# Shaping a minibinder for tRNA pseudouridine(55) synthase

How can one small protein complement a surface that mixes charged side chains, exposed backbone and nonpolar groups, mostly on loops? That was the problem posed by this site on tRNA pseudouridine(55) synthase from a Planctomycetota bacterium.

Target sequence: MTENDPQTDAETTDRPIDSADGLPCVPQRILFEGRYRKLIRGVPQTVFHCPDCRGKGCDHCEGLGRLALDSVQDWIARVAMPRFKARRNKFHGAGREDIDVLMLGTGRPFVFEMSKCKRLDVNLEQLALDVAERSGGAVELVDLRYCEKAQVAVIKETLHAKTYQLKVDFPEGAPAAEEMAAKLDDLVAQGRFEITQRTPQRVAHRRADRNRVRWITVEKWAVDGEGIRVDLDSAHGTYIKEFVSGDEGRNEPNLADLLGAPARCVQLDVLRIHEN

The starting minibinder had 70 residues, forming two helices and an aspartate-rich tail.

Starting sequence: MSEGMRQLVRRALKWLKKYAAEIQRLLKAGNYKEAEKQRKKMKRFFKAFLEYMDENGDGDDDDDDDDDDN

Co-folded model of the target and the binder:
């Protein structure tokens, strides 16, 4: 076996060749997995391409090719697609966060899938560094490794508890400060408690209408302007905004009832996605 | 509503207006077959946009662990 079968610039592969590794690359599907952090608000997880040009830029989209200028998927693709010489890509996330939600801590699991790759030997550590640099620190990738297609189902079916930081305001006025502090301190002291959530009205079009039992742990709280900031842990699949507001009686208990005043979650950030 | 969300919605509305303007132009030109193609394209875009917003703009981090409707 020769370790030195060379690559040439005129061939379909750019990969260095050694004696165990002398085959030229043919177009193939390549997947890698890891976790991402999203450190800037206003960025969606995935891309929405212009349907007329499929992302190339045309008169309809005024050259943009996409609905949002940037996404987590886009920043990964901008670095990865040229290096693998890939034709198309798909982003598979383990859940998602809203465009204005930060994804912090250890990051959110994902799989990045590319089709018809003409290069295989791409350094994933360097790719992660370059995504962070190119995005100006807005997107960070950690623990990248190559994987198989089956990993997509694994990350989507794995249940994770999460830690959130909320900003809560009181549209009809906050409770008396001493009374609110006592109630919040009691919630922190209580530790883990269960809530029952009926399917939120806002997702009823795509979710079965049923009651779900979830757990919450209020870890800490602080005054934040005229409202409060709350750090809490929750079970997988907990509707945090509805726990805060009560969702017109569809959440029991709920934070608004526990505090004795209408309450609204006005900012939600993911501090950590717990590992199994 | 955040500024990032407003920008995304504003751009989607701009694209919808372009579809509508092209449909109107084709109808005035008597090109009813192409007008119908554009109308179907606009409908598919709007449906896809609503699904995209549902997945990226709701504020929810996660779906439930069991969904019998899907």
């Amino acid at each position: 076996m020769t370790e030195n079968d060379p690559q040439t610039d005129a061939e379909t592969t750019d990969r260095p060749i050694d004696s165990a590794d002398g085959l030229p690359c043919v177009p193939q599907r390549i997947l890698f997995e890891g976790r991402y952090r999203k450190l800037i608000r206003g960025v969606p997880q995935t891309v929405f391409h212009c349907p007329d040009c499929r992302g190339k830029g045309c008169d309809h989209c005024e050259g943009l090719g996409r609905l949002a200028l940037d996404s987590v998927q886009d920043w990964i693709a901008r670095v990865a697609m040229p290096r693998f010489k890939a034709r198309r890509n798909k982003f598979h996330g383990a859940g998602r966060e809203d465009i204005d939600v930060l994804m912090l801590g250890t990051g959110r699991p994902f799989v990045f899938e590319m089709s018809k790759c003409k290069r295989l030997d791409v350094n994933l550590e360097q790719l992660a560094l370059d995504v962070a640099e190119r995005s100006g620190g807005a997107v960070e990738l950690v623990d990248l490794r190559y994987c198989e297609k089956a990993q997509v189902a694994v990350i989507k079916e794995t249940l994770h508890a999460k830690t959130y930081q909320l900003k809560v305001d009181f549209p009809e006025g906050a409770p008396a400060a001493e009374e609110m502090a006592a109630k919040l301190d009691d919630l922190v002291a209580q530790g883990r408690f269960e809530i029952t959530q009926r399917t939120p009205q806002r997702v009823a079009h795509r979710r079965a209408d049923r009651n779900r039992v979830r757990w919450i742990t209020v870890e800490k709280w602080a005054v934040d302007g005229e409202g409060i900031r709350v750090d809490l842990d929750s079970a997988h699949g907990t509707y945090i905004k509805e726990f805060v507001s009560g969702d017109e009686g569809r959440n029991e208990p709920n934070l608004a009832d526990l505090l004795g005043a209408p309450a609204r979650c006005v900012q939600l950030d993911v501090l950590r996605i717990h590992e199994n | 509503m955040s500024e990032g969300m407003r920008q995304l919605v504003r751009r989607a509305l701009k694209w919808l207006k372009k579809y509508a303007a092209e449909i109107q132009r084709l109808l005035k030109a008597g090109n009813y077959k192409e007008a119908e193609k554009q109308r179907k394209k606009m409908k598919r875009f709007f449906k896809a946009f609503l699904e995209y917003m549902d997945e990226n703009g709701d504020g929810d981090d996660d779906d439930d662990d069991d969904d019998d409707d899907n």

None of these binders was made or assayed; every structure and binding effect was a prediction.

## D66M and D67E

The first candidate, D66M with D67E, scored level with the start. Binder D66 had formed a salt bridge with target R210, and D67 with target R207. Neither new side chain kept a steady contact, which suggested that these tail bridges contributed little.

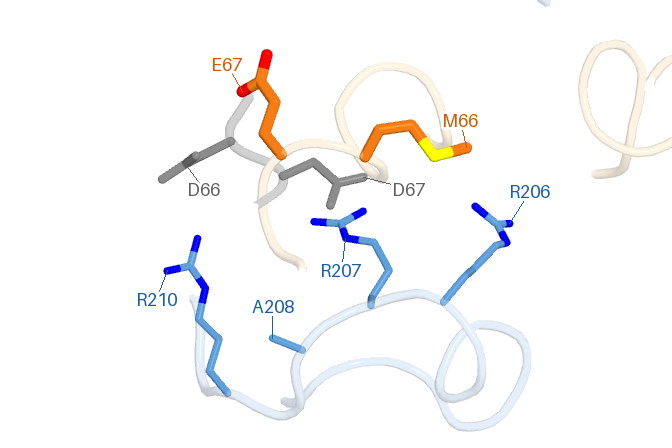
D66M and D67E near target R207 and R210, with old side chains gray, new ones orange and target residues blue. Here and below, any dashes link polar atoms that lie close in one sampled model; a bond that most other predictions lack is treated as absent in the text.

## R11H and D54A

Together, R11H and D54A were predicted to diminish binding. In the first helix, binder R11 had lain against target L64 and L67 and hydrogen-bonded to the latter's backbone; the shorter histidine touched target A68 instead. In the tail, alanine gave up D54's contacts with target H205 and R206. Either loss could have been responsible.

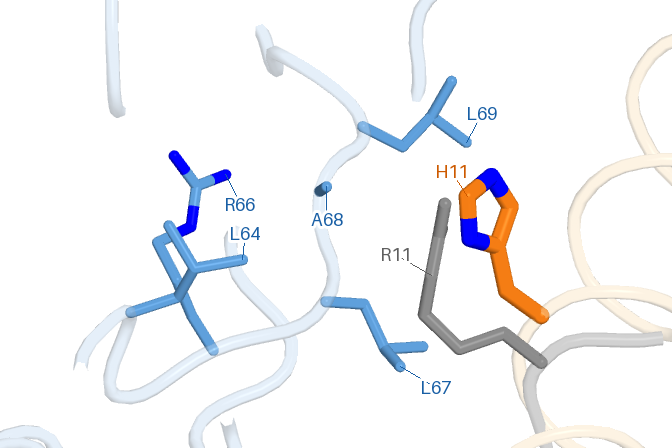
R11H beside target L64, L67 and A68.

## W15M and D54E

Predicted binding was weaker with W15M and D54E. Binder W15, in the first helix, had nestled among target C50, P51, H60, C61, R66 and L67. Methionine reached only the cysteines and histidine. Binder E54 kept the hydrogen bond to target H205 but no longer rested against R206.

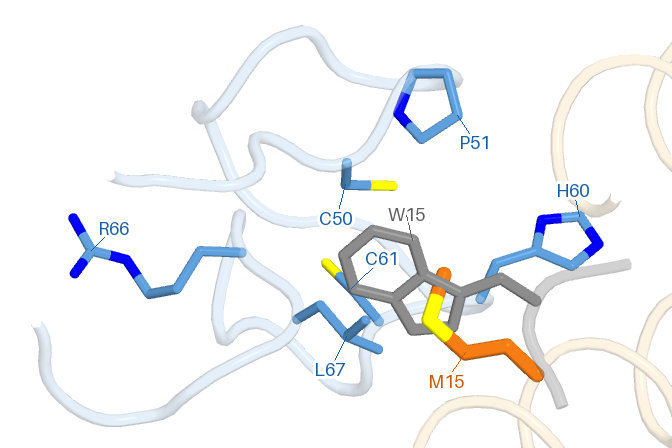
W15M among target C50, P51, H60, C61, R66 and L67.

## W15M

On its own, W15M scored below the start. Methionine now touched only target H60 and C61. This replacement was therefore enough to cause a drop, probably because a slender chain could not cover the surface spanned by tryptophan's broad ring system.

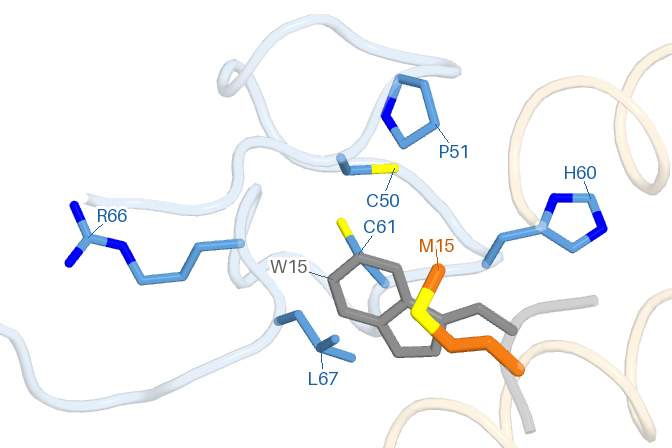
W15M with target H60, C61 and their neighbours.

## D58N and D68R

The candidate carrying D58N and D68R was more likely to bind, by the model, and became the working design. Binder D58 had formed salt bridges with target R202 and R206. Neutral N58 instead made backbone-mediated hydrogen bonds with target D98 and R202, perhaps because it could approach that aspartate without repulsion. Binder R68 found no steady partner, but it also reduced the tail's negative charge, so the credit could not be assigned.

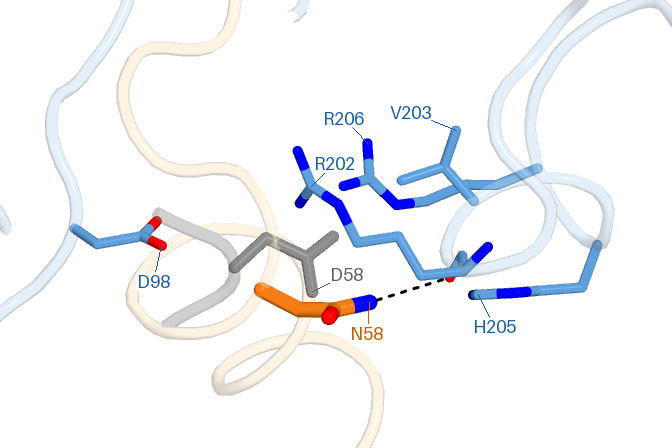
D58N near target D98, R202 and R206.

## A48L

A48L, in the second helix, was predicted to boost binding and was carried forward. Both alanine and leucine touched target F48, but leucine plausibly buried more of the aromatic ring. The pose also shifted, bringing binder M53 against target I99, so the benefit may not have been purely local.

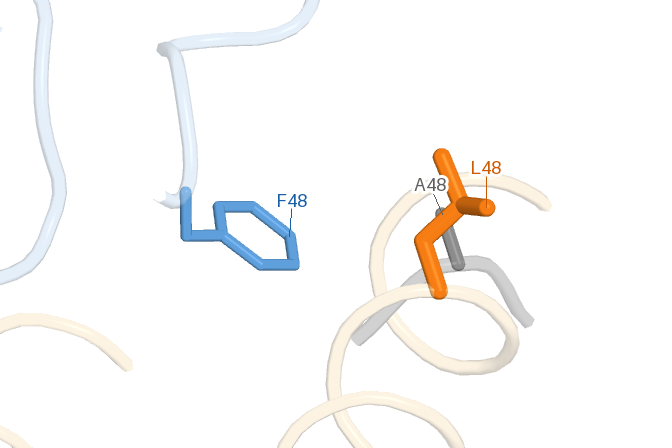
A48L beside target F48.

## D69K

D69K left predicted binding about the same and was not kept. Near the tail's end, aspartate had only grazed target A208 and R210. Lysine lay along target R206, R207 and A208 and hydrogen-bonded to the backbone of A204. The added contacts did not explain the flat result.

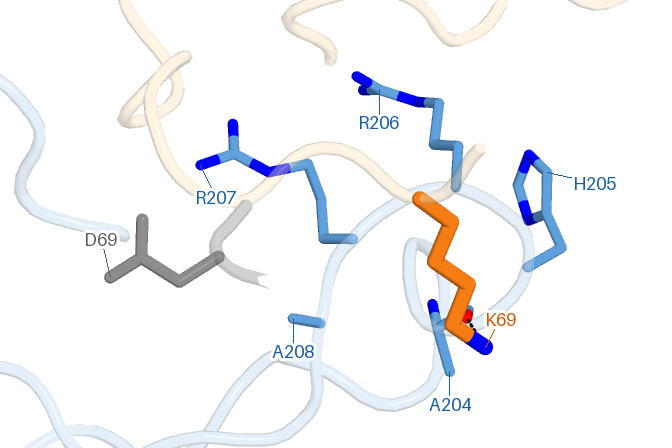
D69K along target A204 to A208, with the old binder laid onto the new pose.

## D60K

The charge reversal D60K scored on a par with the working design, which stayed unchanged. Binder D60 had made only glancing contact. Lysine settled against target G237 and Y239 but approached the positive target R207, so repulsion may have offset the extra packing.

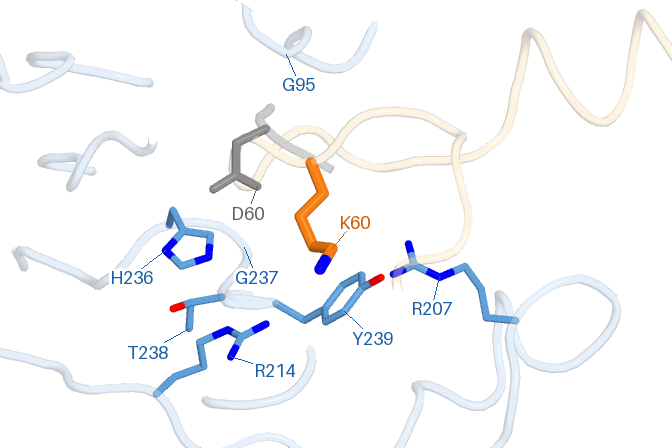
D60K near target R207, G237 and Y239.

## R11A and D60N

With R11A and D60N, the candidate was less likely to bind, by the model. Alanine lost arginine's hold on target L64 and the L67 backbone, while binder N60 gained hydrogen bonds to target D98 and R202. The pose moved, and binder S2 and M5 lost contacts with target D100. Removing the arginine was a plausible cause, though it was not isolated.

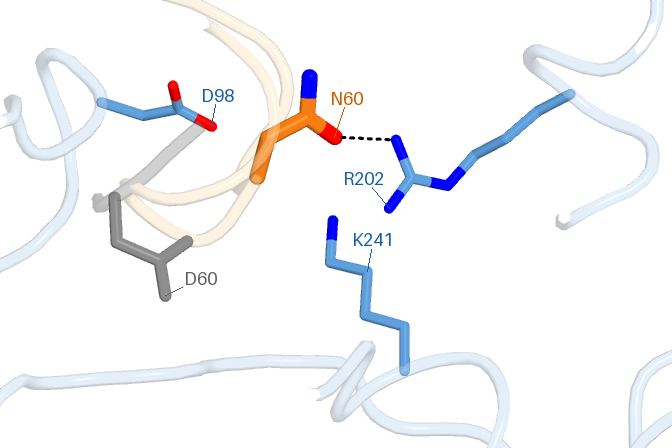
D60N near target D98, R202 and K241, with the old binder superimposed on the new pose.

## Q7R and G57E

Q7R with G57E scored above the working design and took its place. Binder position 7, in the first helix, had no steady contact before or after. In the tail, G57 had also lacked a partner, whereas glutamate formed a salt bridge with target K162 and touched G237 in a shifted pose. That charge pair offered the more direct explanation, but neither replacement was tried alone.

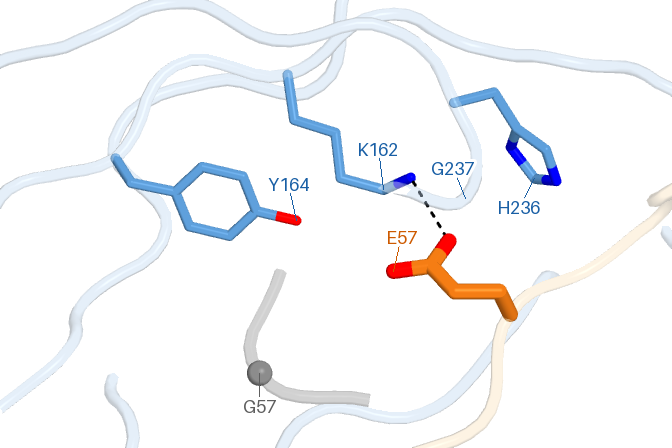
G57E near target K162 and G237, with the old binder laid onto the new pose.

## R11A and D61A

Combining R11A with D61A weakened predicted binding. Alanine at binder position 11 again merely brushed target L67, while position 61 had no steady contact either way. Every candidate lacking R11 had now fallen behind, suggesting that its long chain and hydrogen-bonding tip mattered, although a second replacement had always been present.

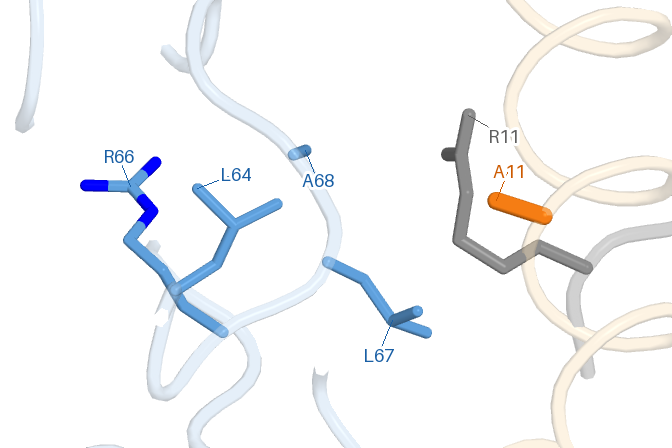
R11A beside target L64, R66, L67 and A68.

## W15L and N58Q

W15L and N58Q together scored far below the working design. Of tryptophan's partners, leucine retained only target H60. Binder N58 had by now moved against target A94 and K156, hydrogen-bonding to the backbones of G95 and I155. The longer glutamine kept only a main-chain hydrogen bond to target H236. Both replacements preserved general chemistry but apparently had an unsuitable shape.

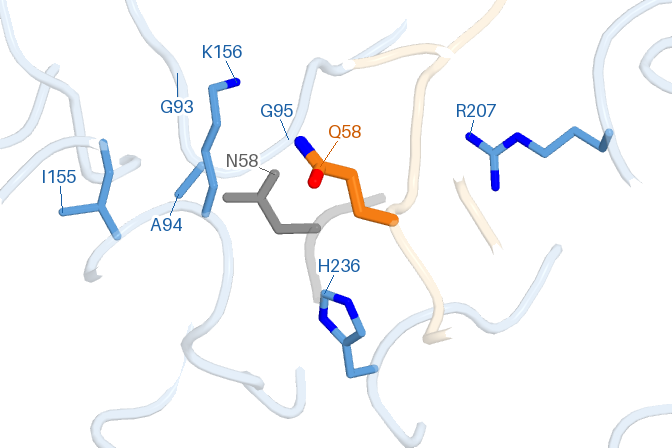
N58Q among target A94, G95, I155, K156 and H236.

## A12R and N58L

Predicted binding was far weaker with A12R and N58L. No reliable pose emerged, so there were no new contacts to interpret. Binder A12 had just skimmed target L67, and arginine might have crowded that face of the first helix. Leucine, meanwhile, could not have supplied N58's side-chain hydrogen bonds.

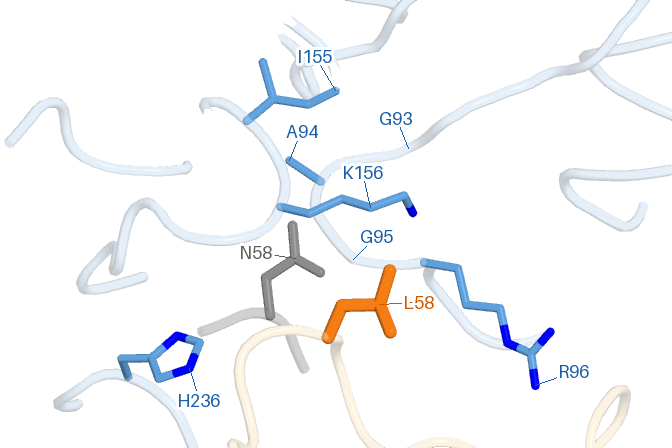
N58L with target G95, I155, K156 and H236.

## G59A

G59A made little difference to predicted binding and was set aside. Binder G59 had paired backbone to backbone with target K156; alanine touched target E157 and bonded through its backbone to H236. Binder N58 lost some contacts, so gains and losses may have balanced.

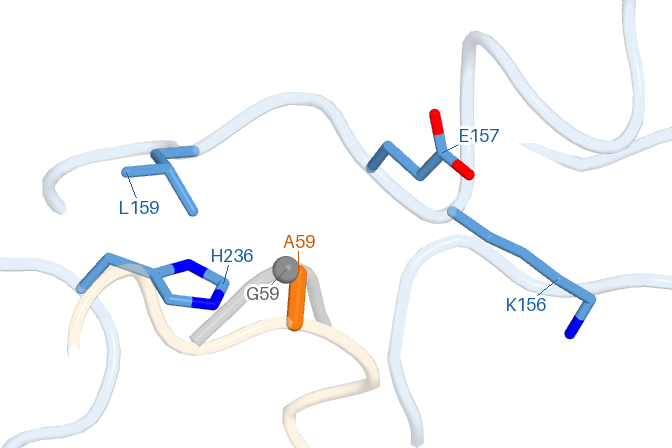
G59A near target K156, E157 and H236.

## L8D and K41A

L8D with K41A was predicted to diminish binding sharply. In the first helix, binder L8 had lain against target L67 and I99. Aspartate kept only the former contact and put a charge in nonpolar surroundings, where shedding water was probably costly. In the second helix, K41A removed a salt bridge to target D52. The pose shifted too, and the two effects could not be separated.

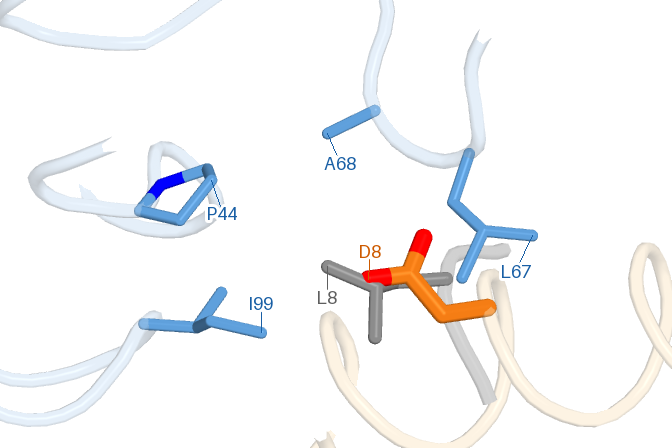
L8D beside target P44, L67, A68 and I99.

## D60N

D60N alone scored about even with the working design and was not adopted. At this stage, binder D60 had salt bridges to target R207 and R214, whereas asparagine only grazed target E157 and L159. Those bridges seemed dispensable, perhaps because water competed well for the charges.

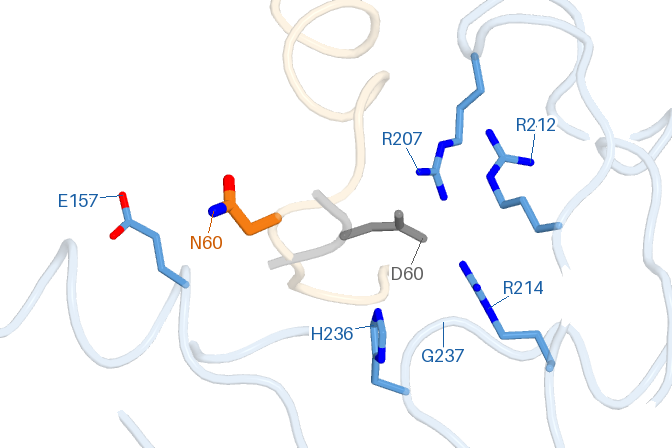
D60N near target E157, R207 and R214.

## The resulting design

The best design carried Q7R, A48L, G57E, D58N and D68R. It scored far above the start, and its interface was predicted with confidence.

Final sequence: MSEGMRRLVRRALKWLKKYAAEIQRLLKAGNYKEAEKQRKKMKRFFKLFLEYMDENENGDDDDDDDDRDN

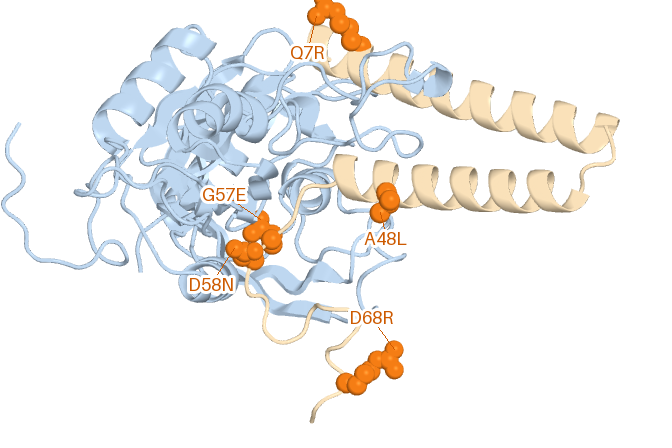
The whole final complex, with the target pale blue, the binder pale orange and side chains that differ from the start as orange spheres.

## What the target wanted from a binder

The predictions favored helices that covered the target's nonpolar patches. Binder position 15 gave the clearest case, preferring a broad tryptophan among target C50, P51, H60 and L67. At binder position 48, leucine outscored alanine against target F48. Paired replacements also supported keeping binder R11 along target L64 and L67, nonpolar L8 against target I99, and positive K41 opposite target D52.

Early in the tail, the predictions favored glutamate at position 57, facing target K162, and a short amide at 58 that could hydrogen-bond to the target's backbone, again on paired evidence. Replacements at binder positions 59, 60, 66, 67 and 69 made little difference, even when salt bridges vanished.

The changes to avoid, by the model, were shrinking binder W15 and, less certainly, shortening R11, charging L8, or exchanging N58 for a longer or nonpolar side chain.